# Shaping a nanobody against a PhnB-like protein

A methionine sits in a loop of this target, followed by a proline, and offers a binder a flexible, greasy side chain to lean on. The target is a PhnB-like domain-containing protein from Mucilaginibacter, possibly just one domain of it, and the binder is a nanobody. All structures and binding effects here came from calculation, not experiment.

Target: MKVIPYLNFPGNTEEVLNHYQKVFNGTISDLNRFGESLPAEANYSDKIMHARLSFDDNMLMFSDGMPGQPVDHGNGIYLSIGLTDEVQARSVFDQLAEGGNVTMPMEKQFWGASFGQVTDRYGVSWMINCEL

Starting nanobody: DVQLVESGGGLVQAGGSLGLSCAASGTISNMYVMGWYRQAPGKQREMVATSWSNGYTSYADSAKGRFTISRDNAKNTVYLQMNSLKPEDTAVYYCNYVEIDRFGSAENYWGQGTQVTVSS

The two are predicted to dock like this:
């Protein structure tokens, strides 16, 4: 049994994929656009019906919602990244924080890890935990 | 599976009006697109209008201002009201239902087609 985060966006999924591919040095696969099934929807043909991003042992799945459908990622779910390389952890945090809202600056905590929280510019909430 | 039942075709004089309907039955997805396509003799099939399950609609330029797609969600039925008909609207009109799976697949269902003939 596996749990795979499935992320929805309001029409900008391709931008999100390209950003996370760079942040995580990942691989995009199984990319399907609505135009492969709905050839007449010119304004929606390039939108992502489904795609996957793989990096290390992780997988994320992605899609755009229906036209005109709002997306609310909420504030109760975080994707938590565990790292041991402090330089990499800072780089990942700073890239996710670009245009986002840092809810906890990445700093050393009393338990010895460097930890931070951010909601990125796409509305996805992340925790970065770097064991030192 | 989904079955489509089309109705409403026929012969009409230029400037007239005609209504088409298409009822979908079977296991209906909560993420789907229904629409009307048409094919005139010797031409490629083209989109006329679509209606997404959330109510979003789209029209071909040739249909805008003259045709209206609407839906009855309780009956899983879409309607195409065609006004100010022209001889170039003469075609076989097909209902289409596309259900979209969140894991990147889609299934297309087509109706049998209904002839619309607009005489001058």
């Amino acid at each position: 049994m596996k749990v795979i985060p499935y992320l929805n966006f309001p029409g900008n999924t391709e931008e999100v994929l390209n950003h996370y591919q760079k942040v995580f040095n990942g691989t995009i696969s199984d990319l399907n656009r609505f135009g492969e099934s709905l050839p007449a929807e010119a304004n929606y043909s390039d939108k992502i019906m489904h795609a996957r991003l793989s990096f290390d042992d992780n997988m994320l799945m992605f899609s755009d919602g229906m036209p005109g459908q709002p997306v609310d990622h909420g504030n109760g779910i975080y994707l938590s990244i565990g790292l041991t390389d402090e330089v990499q952890a800072r780089s990942v945090f700073d890239q996710l924080a670009e245009g986002g809202n840092v809810t906890m600056p990445m700093e050393k905590q009393f338990w010895g890890a460097s930890f931070g929280q951010v909601t990125d510019r796409y509305g996805v909430s992340w925790m970065i935990n770097c064991e030192l | 599976d989904v079955q489509l039942v089309e109705s409403g075709g026929g012969l009409v004089q230029a400037g007239g009006s005609l209504g088409l309907s298409c009822a979908a039955s079977g296991t209906i997805s909560n993420m789907y697109v229904m629409g009307w396509y048409r094919q005139a003799p010797g031409k490629q099939r083209e989109m006329v209008a679509t209606s997404w399950s959330n109510g979003y609609t789209s029209y071909a330029d040739s249909a805008k201002g003259r045709f209206t797609i609407s839906r009855d969600n309780a009956k899983n039925t879409v309607y195409l009201q065609m006004n100010s008909l022209k001889p170039e609207d003469t075609a076989v009109y097909y209902c289409n239902y596309v259900e979209i799976d969140r894991f990147g697949s889609a299934e297309n269902y087509w109706g049998q087609g209904t002839q619309v003939t607009v005489s001058s």

Numbering runs sequentially along each chain, not by an antibody scheme. Mutations are always in the binder, and each mutant was compared with the parent, the best design at that point.

## N54S/I100K

In CDR2, N54 lay against target M66 and hydrogen-bonded to the backbone of P67. In CDR3, I100 touched target F34 and M49. Changing both was predicted to destabilize the complex severely, and no reliable pose emerged. Burying lysine's charge among nonpolar groups may have been costly, though serine's shorter reach could also have mattered.

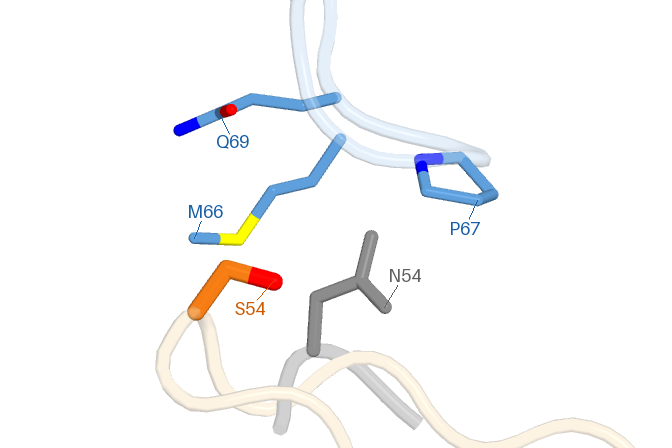
N54S beside target M66, P67 and Q69, with the old side chain gray, the new one orange and target residues blue. Each close-up shows one of several predicted models, with close polar atoms joined by dashes; a bond that most other predictions lack is treated as absent in the text.

## M31R

M31 in CDR1 rested on target F34 and M66. Arginine was predicted to be harmless, scoring about level with the parent, and was not kept. It only grazed target D64, so the methionine's packing was apparently dispensable.

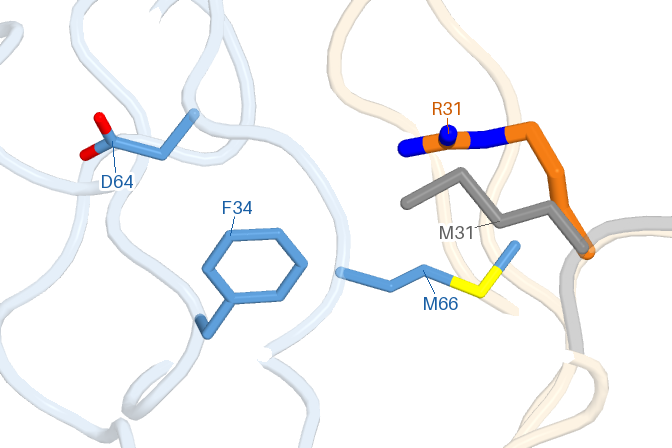
M31R with target F34, D64 and M66.

## N30G

N30, also in CDR1, had no lasting contact with the target. Predicted affinity rose with glycine, and this mutant became the parent. Glycine made no steady contact either, so contacts don't explain the gain; it may have eased the loop's backbone geometry.

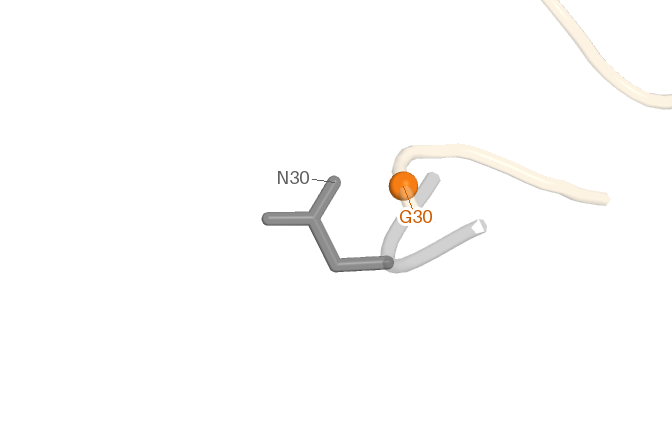
N30G, with no target residue near enough to draw.

## S58E/I100F

S58 in CDR2 hydrogen-bonded to target N43, while I100 sat on target F34 and M49. The pair was predicted to stabilize the complex and was carried forward.

E58 lay along target A42 and N43, bonding to the latter's backbone, and F100 added target L38 to isoleucine's partners. A phenyl ring plausibly filled this nonpolar patch better, but either mutation could have supplied the gain. It came despite lost contacts, including a salt bridge from binder R45 to target E41.

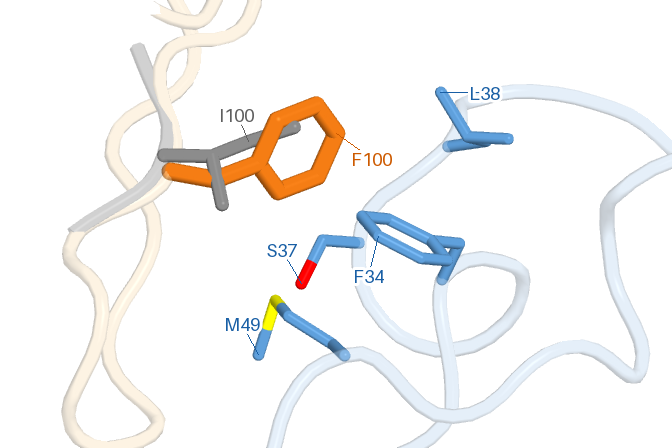
I100F with target F34, S37, L38 and M49.

## W52Y/Y56A

In CDR2, W52 spanned target F34, Y44, M66 and P67, and Y56 also leaned on that proline. This mutant scored far below the parent. The pose shifted, with Y52 holding only target P67 and A56 hardly reaching it. Shrinking both aromatics probably removed too much of the surface that seated the loop.

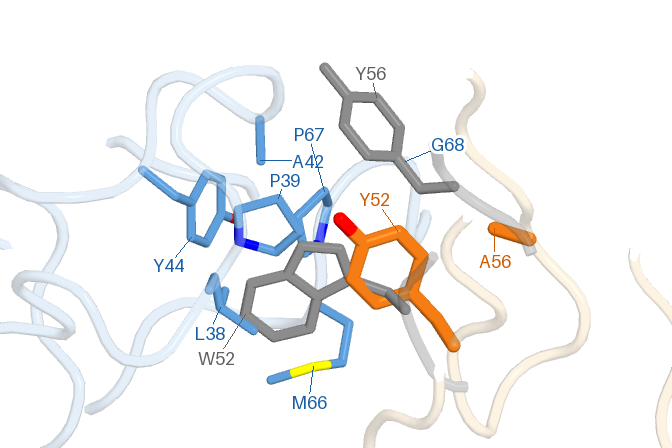
W52Y/Y56A with target L38, P39, A42, Y44, M66, P67 and G68.

## F103W/G104S

F103 in CDR3 packed against Y6 and M61 on the target's strands, and G104 skimmed target N32, M49 and H50. Predicted affinity fell. W103 kept target M61 but lost Y6, while S104 merely brushed target M49. The larger ring may have fitted poorly, or the loop may have needed glycine's flexibility.

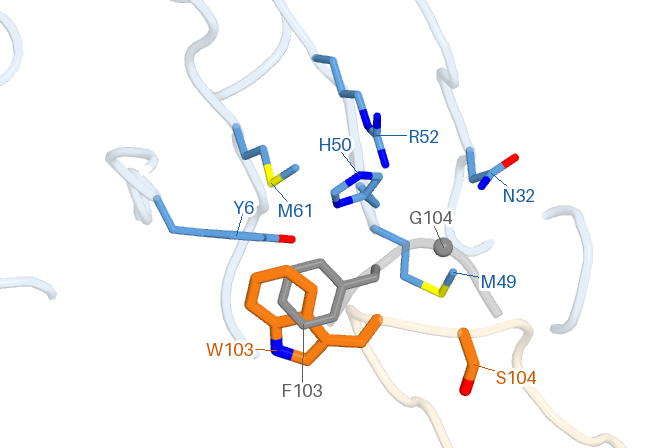
F103W/G104S with target Y6, N32, M49, H50, R52 and M61.

## M31R/N54Y

M31 still touched target F34 and M66. N54 contacted target M66 and hydrogen-bonded to Q69 and the P67 backbone. Together the mutations were predicted to be helpful, giving a new parent.

R31 kept target M66, and Y54 spread across M66, G68, Q69 and P70. Nearby, binder W52 picked up target L38, and binder Y56 bonded to target N43. Since M31R alone had been neutral, albeit in an earlier parent, tyrosine was the likelier contributor, perhaps because covering the loop was worth more than asparagine's hydrogen bonds.

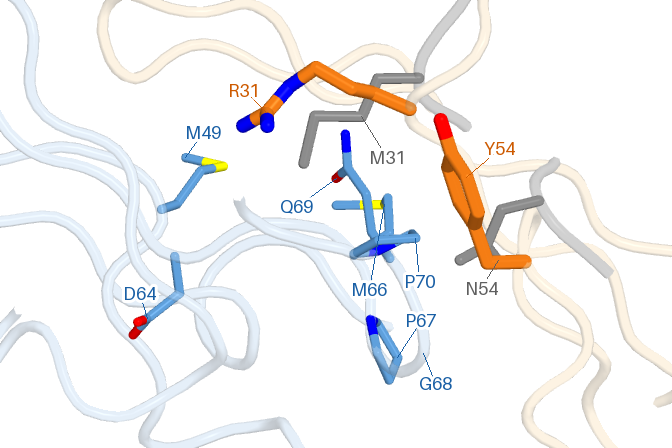
M31R/N54Y with target M49, D64, M66, P67, G68, Q69 and P70.

## R31F/F100W

R31 lay on target M66, and F100 now nestled among target F34, S37, L38, M49 and M66. Predicted affinity dropped sharply. F31 retained target M66, but W100 lost S37 and L38, and binder W52 also came off target L38. Tryptophan may have been too bulky here, although F31 cannot be cleared.

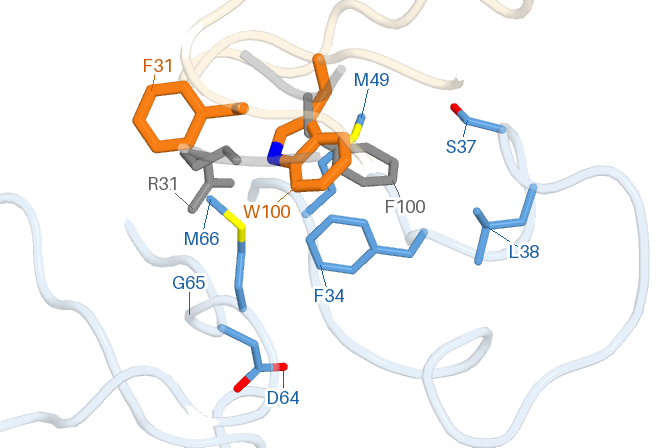
R31F/F100W with target F34, S37, L38, M49, D64, G65 and M66.

## Y32W/Y56K

Y32 in CDR1 only just reached target M66, whereas Y56 packed on target P67 and bonded to N43. The combination was predicted to be very harmful and gave no trustworthy pose. Lysine lacks a flat face to lay against proline, which may account for it, but tryptophan could also have crowded CDR1.

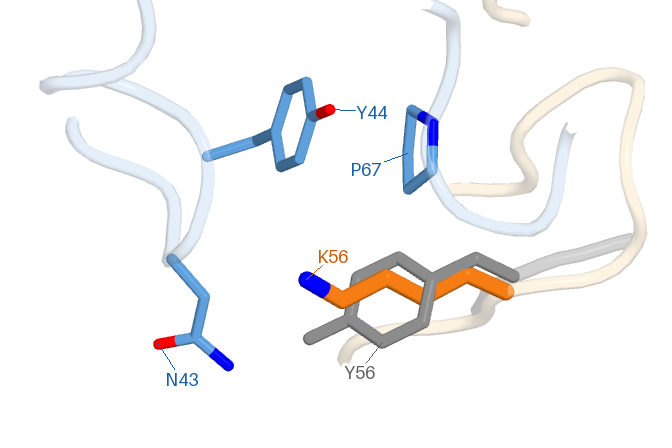
Y56K laid onto the parent's pose, with target N43, Y44 and P67.

## R102Y/S105P

In CDR3, R102 rested on target Y6 and used its backbone to hydrogen-bond to Y6 and H50. S105 glanced off target M49. Predicted affinity was essentially unchanged, and the parent stayed. Y102 reproduced arginine's bonds and packing, while P105 had no stable contact. Main-chain bonds need no particular side chain, which probably explains the tolerance at 102.

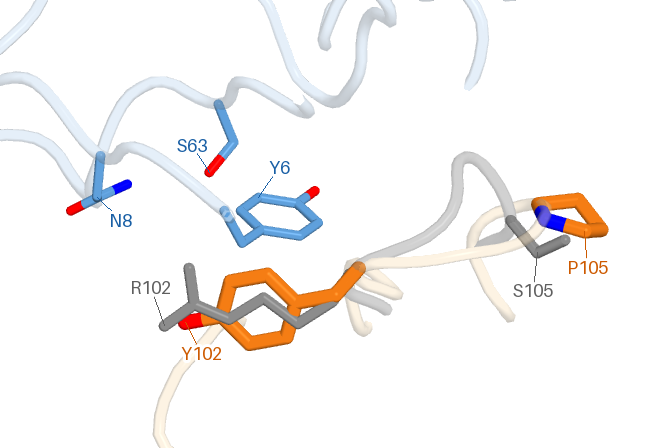
R102Y/S105P with target Y6, N8 and S63.

## W52I/E58I

W52 covered target F34, L38, Y44, M66 and P67, and E58 sat against target A42 and N43, bonding to the N43 backbone. The double isoleucine mutant was predicted to destabilize the complex greatly.

I52 reached only target M66 and P67. I58 touched target E41 and A42 but could not make the hydrogen bond. As with tyrosine earlier, a smaller residue at 52 seemed unable to bridge the site, though neither replacement was tested alone.

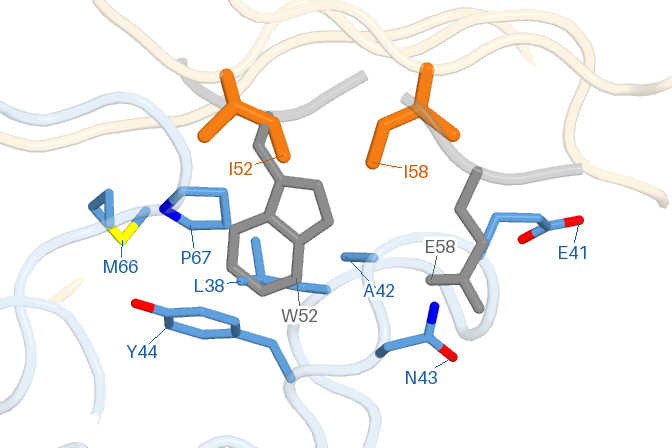
W52I/E58I with target L38, E41, A42, N43, Y44, M66 and P67.

## V98H/N108V

V98 in CDR3 packed against target S37 and L38, and N108 lightly touched target S37 and P39. The mutant scored well below the parent by a large margin, with no dependable pose to inspect. One possibility is that histidine was too large and polar for valine's place beside the leucine.

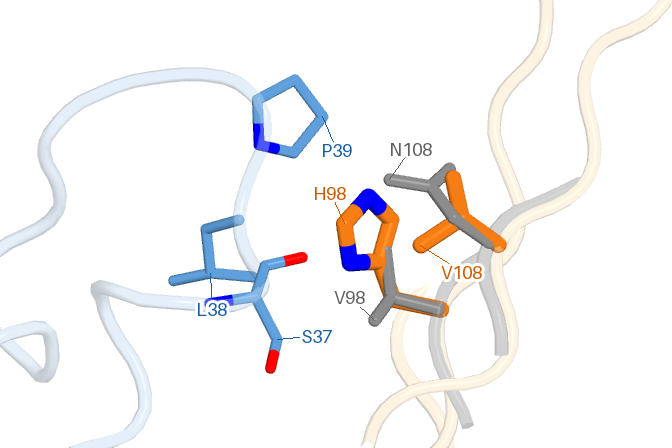
V98H/N108V laid onto the parent's pose, with target S37, L38 and P39.

## D101G/G104D

Both CDR3 residues made only faint contact, D101 with target M49 and G104 with target N32, M49 and H50. Predicted affinity fell steeply. G101 lost touch, and D104 brushed the same residues as glycine had. Between them, binder R102 lost its packing on target Y6 and its backbone bond to H50, suggesting that moving the glycine had reshaped the loop.

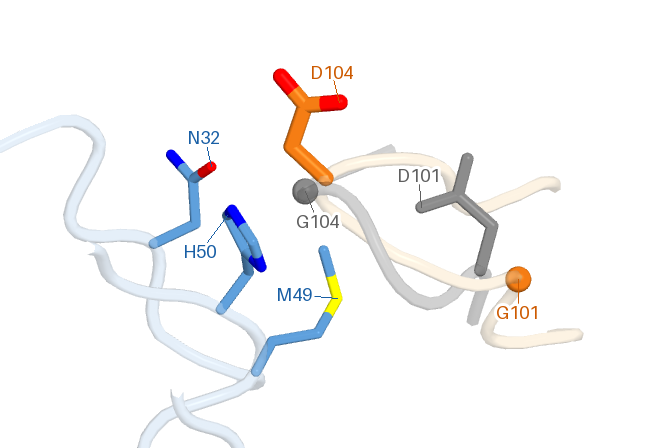
D101G/G104D with target N32, M49 and H50.

## F103Y

F103 sat against target Y6 and M61. Adding just a hydroxyl was predicted to be strongly harmful. Y103 touched target H50 and M61 but, like tryptophan before it, lost Y6. The spot probably had little room for anything beyond a plain phenyl ring.

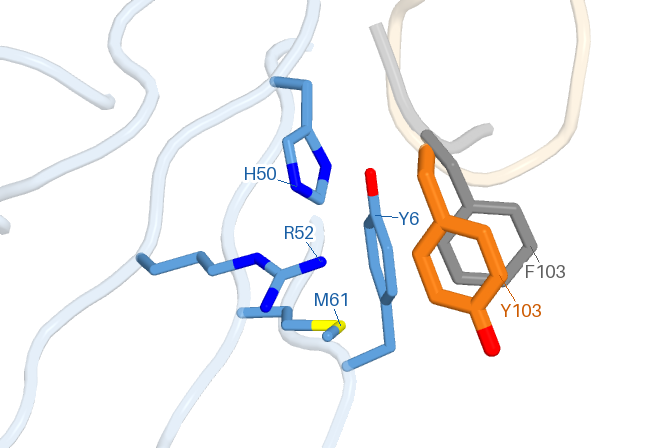
F103Y with target Y6, H50, R52 and M61.

## Y54N/F100N

Y54 covered target M66, G68, Q69 and P70, while F100 contacted target F34, S37, L38, M49 and M66. This mutant scored far below the parent and had no convincing pose. Earlier parents had docked with N54, which casts more suspicion on the small, polar N100 facing a nonpolar patch.

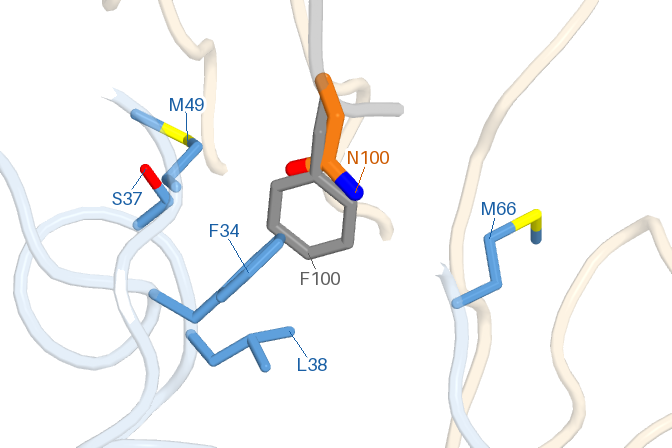
F100N with target F34, S37, L38, M49 and M66.

## The resulting design

The best design carried N30G/M31R/N54Y/S58E/I100F. Its predicted affinity was far above that of the starting nanobody, and its interface was modelled with confidence.

Final nanobody: DVQLVESGGGLVQAGGSLGLSCAASGTISGRYVMGWYRQAPGKQREMVATSWSYGYTEYADSAKGRFTISRDNAKNTVYLQMNSLKPEDTAVYYCNYVEFDRFGSAENYWGQGTQVTVSS

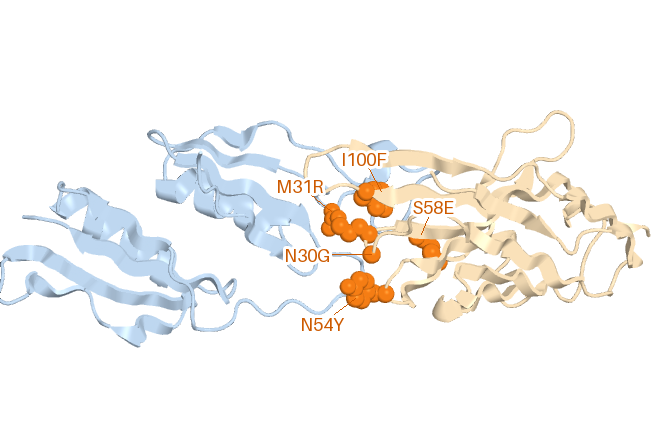
The final complex, with the target pale blue, the binder pale orange and side chains that differ from the start as orange spheres.

## What this target wants

The predictions favor aromatic cover from CDR2: W52 bridging target F34, L38 and Y44 to M66 and P67, Y54 along the target loop out to P70, and Y56 on target P67. Beside them, E58 offers a hydrogen bond to the target N43 backbone.

In CDR3, they favor compact, nonpolar V98 beside target L38, F100 in the patch around target F34 and M49, and F103 against target Y6 and M61. Binder position 102 works largely through its backbone and accepted arginine or tyrosine. In CDR1, glycine is favored at 30, and either methionine or arginine serves at 31.

They argue against shrinking W52, replacing Y56 with alanine or lysine, putting polar residues or tryptophan at 100, enlarging F103, or giving G104 a side chain. Of these warnings, only F103Y was tested in isolation; the others rest on paired mutations and are less certain.